The target was a MaoC-like domain-containing protein from Chloroflexota: MGSDVAVSAYLEKPRRRGGLEFITAVCTVTSGSTKSLTSKSTVLVPSETPREGAAREESAAESAVESGLTPVAKAITQEQLNAYAVASGDDNPLHLDAEFATKTQFGGIIAHGMLTLAFISEMMAHAHGRAWLKSGALRVRFKGAAYVGDRVQAWGNLTKEQDSAKTYSVGVKNSTSGQDLITGTASLNIE

The starting binder was a nanobody (VHH): QVQLQESGGGLVQAGGSLRLSCAASGSTFDIILMGWYRQAPGKQRELLASITNGGPTYYADSVKDRFTISRDNAKNTVYLQINSLKPEDTAVYYCNSYNGVMGPFFLQYWGQGTQVTVSS

Backbone model:
Amino acid sequence: MGSDVAVSAYLEKPRRRGGLEFITAVCTVTSGSTKSLTSKSTVLVPSETPREGAAREESAAESAVESGLTPVAKAITQEQLNAYAVASGDDNPLHLDAEFATKTQFGGIIAHGMLTLAFISEMMAHAHGRAWLKSGALRVRFKGAAYVGDRVQAWGNLTKEQDSAKTYSVGVKNSTSGQDLITGTASLNIE
Amino acid sequence: QVQLQESGGGLVQAGGSLRLSCAASGSTFDIILMGWYRQAPGKQRELLASITNGGPTYYADSVKDRFTISRDNAKNTVYLQINSLKPEDTAVYYCNSYNGVMGPFFLQYWGQGTQVTVSS
Repeated sequence: MGSDVAVSAYLEKPRRRGGLEFITAVCTVTSGSTKSLTSKSTVLVPSETPREGAAREESAAESAVESGLTPVAKAITQEQLNAYAVASGDDNPLHLDAEFATKTQFGGIIAHGMLTLAFISEMMAHAHGRAWLKSGALRVRFKGAAYVGDRVQAWGNLTKEQDSAKTYSVGVKNSTSGQDLITGTASLNIE
Repeated sequence: QVQLQESGGGLVQAGGSLRLSCAASGSTFDIILMGWYRQAPGKQRELLASITNGGPTYYADSVKDRFTISRDNAKNTVYLQINSLKPEDTAVYYCNSYNGVMGPFFLQYWGQGTQVTVSS
């Protein structure tokens, strides 16, 4: 039984500006048996996606053939978090001020959790395009934080396919620490 | 779900002081930290101060010598003492809570704000 927080989300139509992609998640959060919170968050994703380099696509294709998805790898930087804070309005010093963040229970600056969640959505959107945008859903558990300087990777594997519905096991792994940051499922209808 | 209620705003002469209060109710167990923001007409909301459940605080440079954030855990209430007020401190002051349920995923809740007006 997953005793962690469960997040169910759907994505609104993405918007693009200045080489960045704005993805809005409408999230329902469940903790334990009773709490259900609904929130709307816009996630800024750095645009590395629309590249047509043959060498890069061949490397991604090797991973995608095995999983059916192209993994998304990101380095977590303070510049990225600063940009996300401006775009989202979430400028809490936990993400921006090292002196303060060191004194918190996290011991350092951590990435916004919605930013790491968006890497799963980016991976799914790359694989399924409009079908993901139309019917995509994520149900995930947050298990840990990414710190500035960490490298993280979104991953996924197909686990069920029935009629037009596909379900994937997905997550984000902290490649630097080896820890899972997010685990869960992604689902969509190909129709 | 958390509900935040600010109080303590009003009209004050320059050089004066006010103590703002923010009472949290509802699902307060998940609150990781609380903070105060302000927004003057035509300007963006700016962070002023934050306080963790454990006590550590953050202050924006613009106010760190004049503002003090504190909390009363028994009342689930956070205070902002604002001293040596200047006309440029005139704004709506908002309380904010940062609610974590597991690590890096946080929900934000906002109060409705309390007006502070500083006359010369």

The site had two parts. One centred on the target's loop residues D90, D91 and N92 and the helical residues P93, L94, H95 and F100, and met all three CDRs and part of the framework. The other, under CDR3, included the target's hydrophobic V29, L37, M114 and F142 and its K143–A145 loop. Residues are numbered sequentially along each chain, not by an antibody scheme. All structures and binding outcomes here were predicted by computation, and none was measured.

Relative to the starting design, P104A in CDR3 probably bound better. The proline had packed on the target's F142, G144 and A145 and made a backbone hydrogen bond with G113, whereas alanine kept only the A145 contact in this model. The contacts do not explain the gain, though removing the proline ring may have let the loop relax. This variant became the current lead.

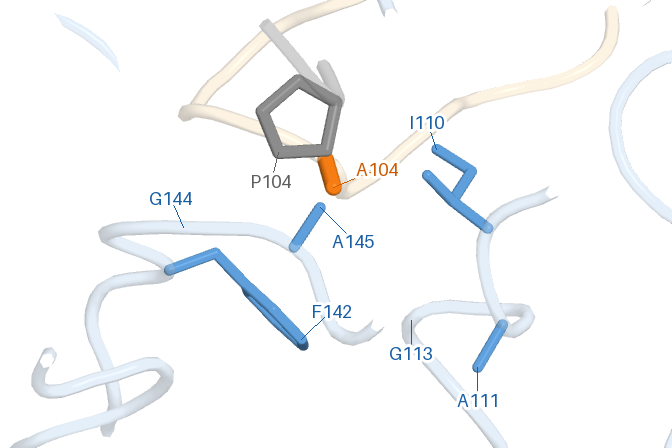
P104A beside target G113, F142, G144 and A145, with the old side chain gray, the new one orange and target residues blue. In every panel, a dashed line is a polar contact in that particular model; the text counts only contacts that most of the models share.

Modeling suggested that, upon Y98L, the binder lost much of its affinity. This CDR3 tyrosine had hydrogen-bonded to the target's D90 and H95 and packed on D90 and N92. Leucine has neither the reach nor the hydroxyl for such a polar patch, which may be why no reliable pose emerged. The lead was unchanged.

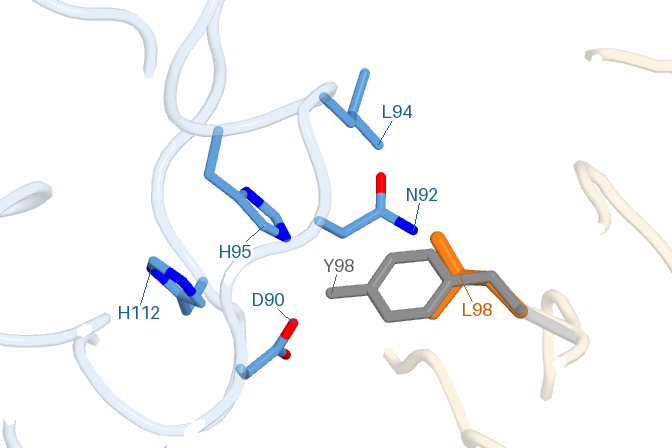
Y98L, overlaid on the earlier pose, with target D90, N92 and H95.

Once M102Q/G103L was made in CDR3, the predicted interaction was strengthened. In the lead, M102 had rested on the target's R141, and G103 had only grazed F142. Glutamine hydrogen-bonded to the target backbone at V5 and F142 and packed on V5, R141 and F142, while leucine lay against K143 and G144. The binder's L107 lost a contact with target I23. An amide suits exposed backbone as methionine cannot, but this variant could not divide the credit between the mutations. Both were carried forward.

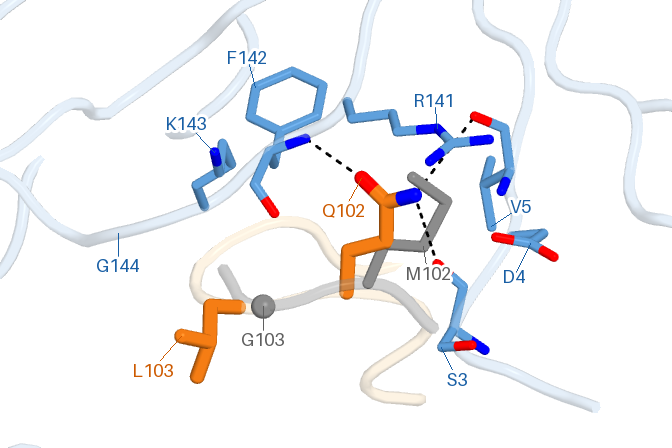
M102Q/G103L, shown in the new pose, with target V5, R141, F142, K143 and G144.

Our model estimated that Y98F/L107V greatly diminished binding. No convincing pose was found, and the pair was dropped. Phenylalanine kept the ring but lacked the hydroxyl for bonding to the target's D90 and H95, and valine shortened a CDR3 side chain that had packed on target V29 and L37. Either loss could have been responsible.

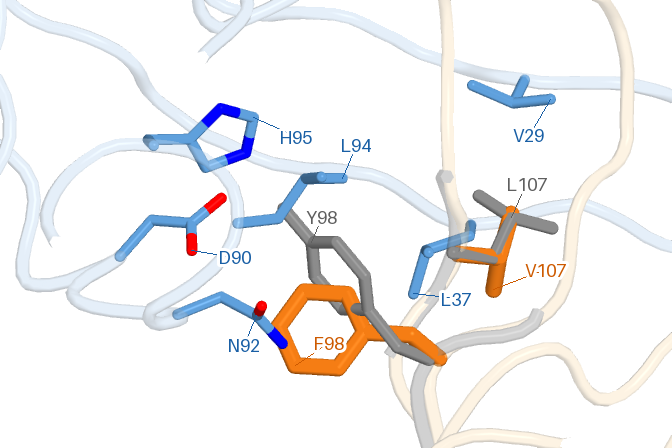
Y98F/L107V, overlaid on the earlier pose, with target V29, L37, D90 and H95.

Compared with the current lead, T57A/Y98L probably bound far worse, and it too was discarded without a dependable pose. T57, in CDR2, had only brushed the target's F100. Since Y98L had been so damaging alone, losing the tyrosine's bonds to target D90 and H95 seemed explanation enough.

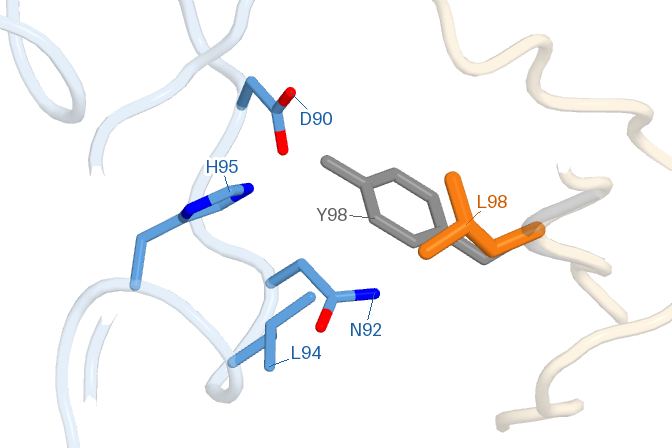
Y98L, overlaid on the earlier pose, with target D90, N92, L94 and H95.

With S27D/L107Y, modeling suggested a large loss of affinity. Position 27, in CDR1, made no persistent contact before or after. Tyrosine at 107 gave up the leucine's packing on target V29 and L37 and found no stable replacement. The pose shifted, and the binder's L33 came off target N92. A larger, more polar ring may fit that aliphatic surface poorly, though the added charge could also have contributed. Neither mutation was kept.

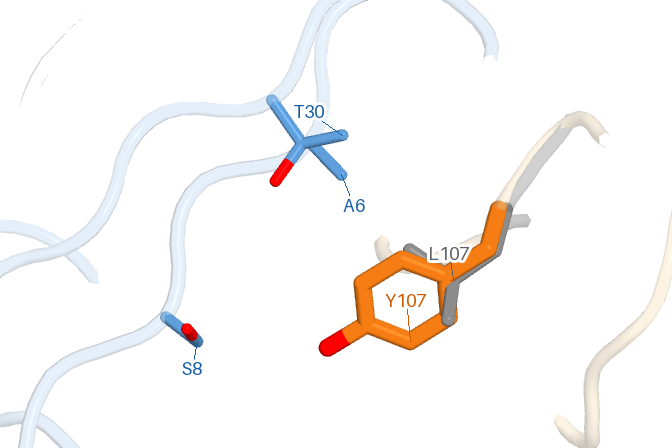
L107Y, shown in the new pose, with target A6, S8 and T30.

After L33I in CDR1, the modelled interaction was stronger. Leucine had packed on the target's N92 and F100; isoleucine kept F100 and traded N92 for L94, while the binder's S50 gained a contact with target P93. Moving the branch apparently gave this greasy side chain a better-matched, hydrophobic neighbour. The variant became the current lead.

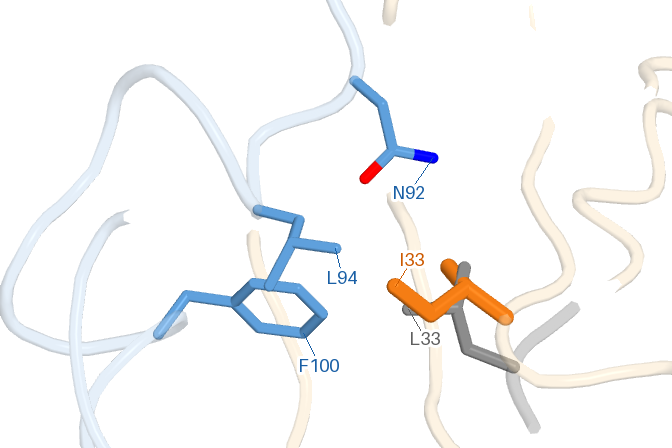
L33I with target N92, L94 and F100.

Our model estimated that L103A left binding about the same. Alanine still touched the target's K143, lost G144, and made a backbone-to-backbone hydrogen bond with F142. The leucine's bulk thus looked dispensable, hinting that the earlier paired gain came from Q102 or simply from replacing glycine. The lead kept L103.

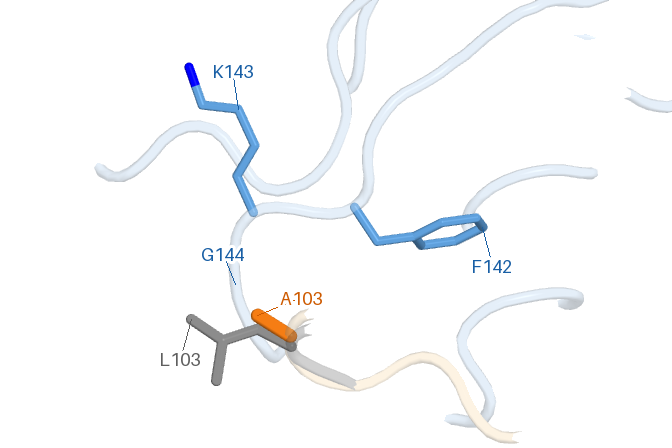
L103A with target F142, K143 and G144.

Relative to the lead, T52N/F105Y probably bound much more weakly, and it was set aside. T52, in CDR2, had packed on the target's F100, and F105, in CDR3, had sat among target V7, V29, M114 and F142. The variant docked differently. Asparagine packed on target A9 and bonded to its backbone, while tyrosine lay against target F106, I110, G113 and A145 and bonded to the backbone of G144. A hydroxyl may have been unwelcome in the original hydrophobic pocket, although the mutations were not separated. New hydrogen bonds evidently did not make up for leaving the old pose.

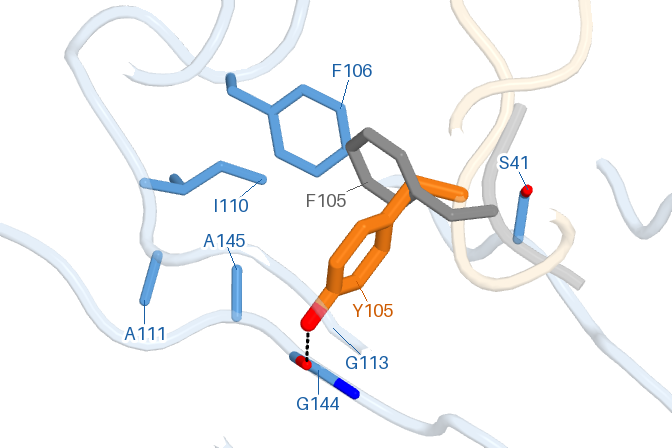
F105Y, shown in the new pose, with target F106, I110, G113, G144 and A145.

Modeling suggested that, upon T52D, the binder retained its affinity. Aspartate stayed on the target's F100 and also reached T104. Elsewhere, binder I33 touched target N92, binder P56 touched target F100, and binder Q102 bonded to the target backbone at L44, all without net benefit. A small side chain could apparently carry a charge here, but the lead kept threonine.

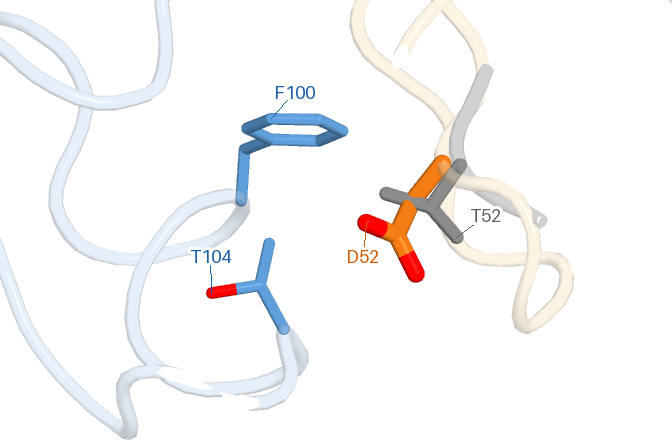
T52D, shown in the new pose, with target F100 and T104.

Once L103V was made, the predicted interaction was essentially preserved. Valine packed on the target's K143 and G144 just as leucine had, and binder I33 picked up target N92. This fitted a side chain resting on a loop surface with little need for a particular shape. The lead stood.

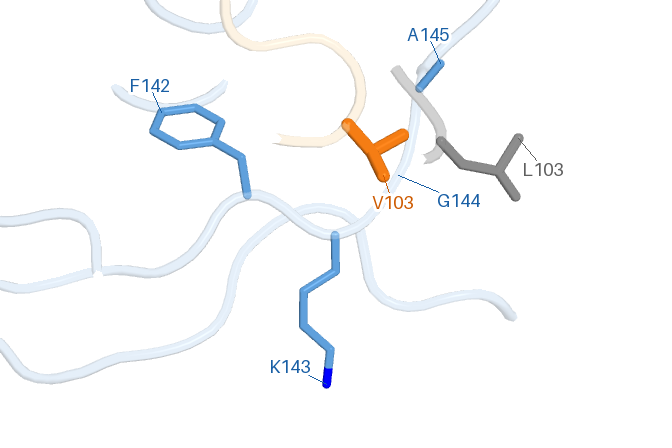
L103V with target F142, K143, G144 and A145.

Our model estimated that T57P/F105W sharply reduced binding. The variant could not be placed with confidence and was dropped. Tryptophan may have overfilled the phenylalanine's pocket among target V7, V29, M114 and F142. Equally, although T57 had scarcely met target F100, proline could have distorted CDR2 beside the contacting Y58.

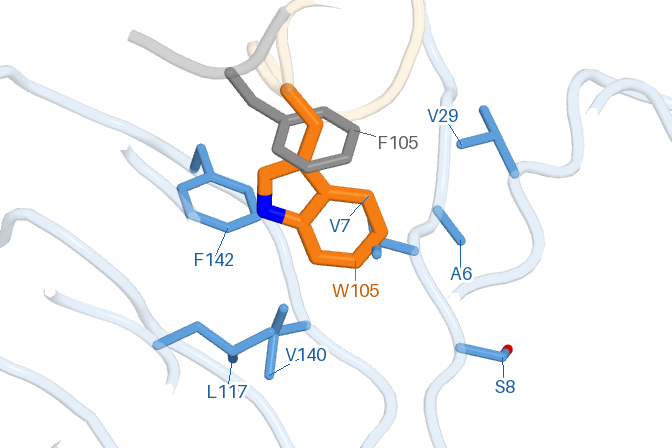
F105W, overlaid on the earlier pose, with target V7, V29, V140 and F142.

Against the current lead, F105L probably bound about as well. Leucine lost the target's V29 but kept V7, M114 and F142. The pocket therefore seemed to need a nonpolar occupant of suitable size more than an aromatic ring. With nothing gained, phenylalanine stayed.

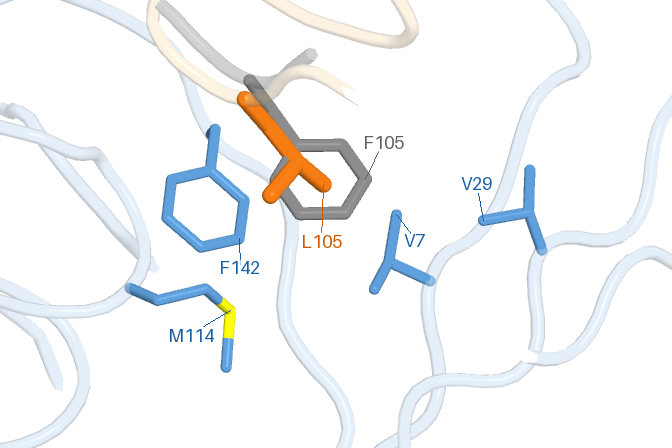
F105L with target V7, V29, M114 and F142.

Upon T52W, modeling suggested that the binder's affinity fell steeply. The threonine's contact with target F100 gave way to a complex with no trustworthy pose. Because aspartate had been tolerated, the likely problem was an indole too large for the space beside F100. The mutation was not kept.

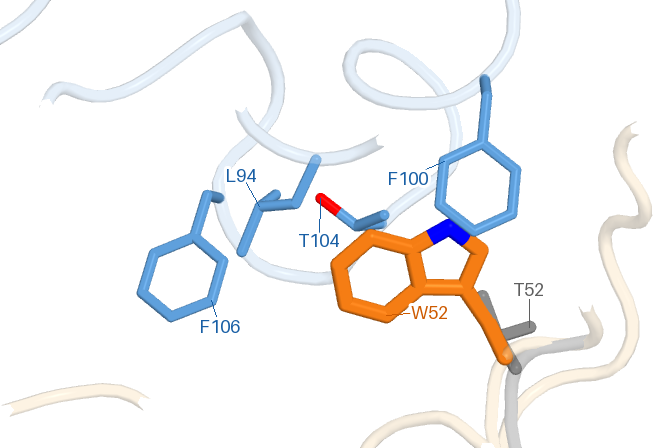
T52W, overlaid on the earlier pose, with target L94, F100, T104 and F106.

When Y98L was made on the current lead, the predicted interaction was severely undermined. As before, removing the tyrosine that bonded to target D90 and H95 left no reliable pose. The gains accumulated in CDR1 and CDR3 did not compensate, and Y98 remained.

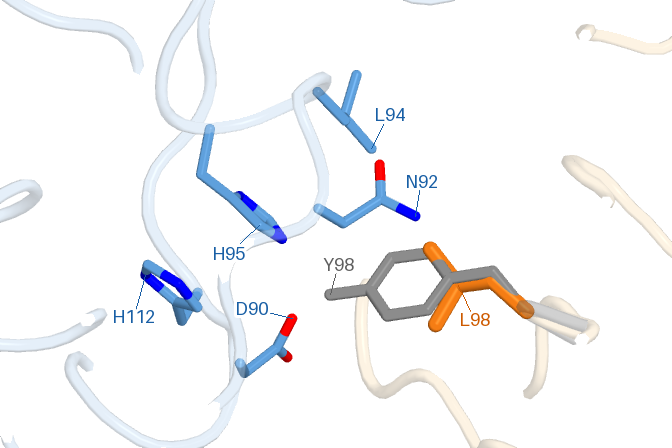
Y98L, overlaid on the earlier pose, with target D90, N92, H95 and H112.

Our model estimated that I33V weakened binding drastically, and it was discarded. Isoleucine had packed on the target's L94 and F100, but the valine variant had no settled pose. Valine shares isoleucine's branching and is a carbon smaller, while leucine had been workable, so reach probably mattered here.

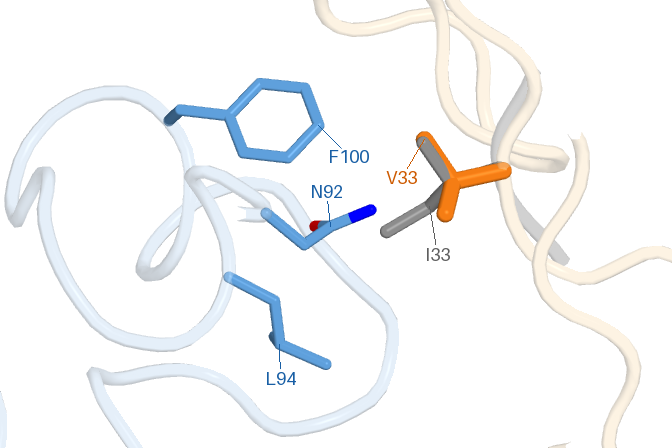
I33V, overlaid on the earlier pose, with target N92, L94 and F100.

Relative to the lead, L103M probably bound the same. Methionine kept the target's K143 and G144 and added F142. Binder S50 also touched target F100, binder F105 reached target V43, and binder Q102 bonded to the target backbone at L44. These additions brought no predicted advantage, and leucine stayed.

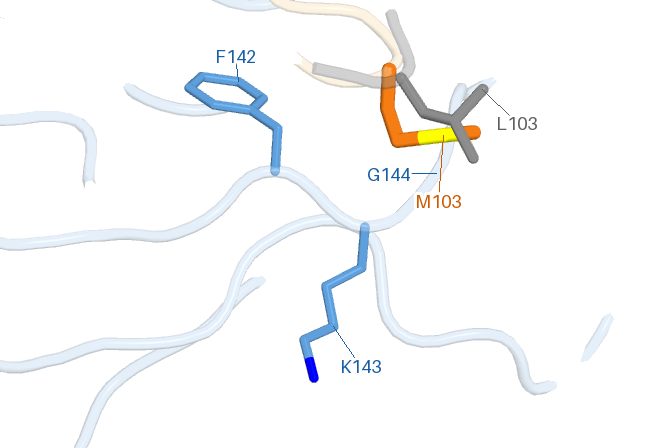
L103M, shown in the new pose, with target F142, K143 and G144.

The best design overall carried L33I/M102Q/G103L/A104 in place of the starting residues, the alanine coming from P104A, and was predicted to bind far better than the start. Its interface was confidently modelled, with binder A104 making the backbone hydrogen bond to target G113 that proline once had.

Its sequence was: QVQLQESGGGLVQAGGSLRLSCAASGSTFDIIIMGWYRQAPGKQRELLASITNGGPTYYADSVKDRFTISRDNAKNTVYLQINSLKPEDTAVYYCNSYNGVQLAFFLQYWGQGTQVTVSS

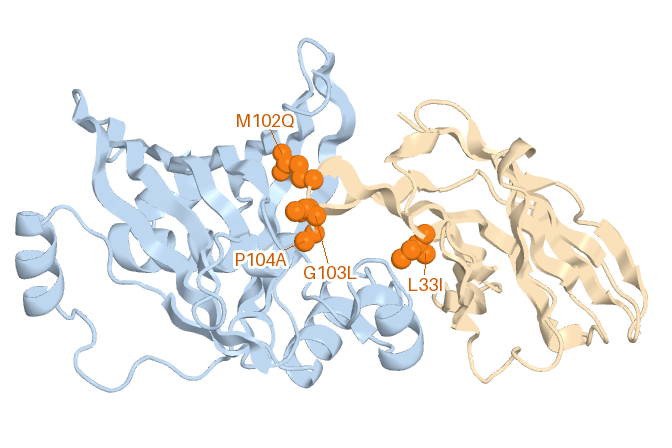
The final complex, with the target pale blue, the binder pale orange and side chains differing from the start as orange spheres.

For this target, the predictions favored a binder anchored by tyrosine at 98, bonded to target D90 and H95, and by isoleucine at 33, reaching target L94 and F100. They favored phenylalanine or leucine at 105 for the target's V7/M114/F142 pocket, alanine over proline at 104, and a small residue at 52. Glutamine at 102, bonded to the target backbone, was favored together with a replacement for glycine at 103, where alanine, valine, leucine and methionine served about equally. Binder Y37 on target D91, L47 and Y58 on target P93, and F106 on target L94, F106 and I110 also carried the interface but were never varied.

The clearest things to avoid, by these predictions, were leucine at 98, valine at 33 and tryptophan at 52. Phenylalanine at 98, tyrosine or tryptophan at 105, and valine or tyrosine in place of L107 were also suspect, though each fared badly only alongside another mutation.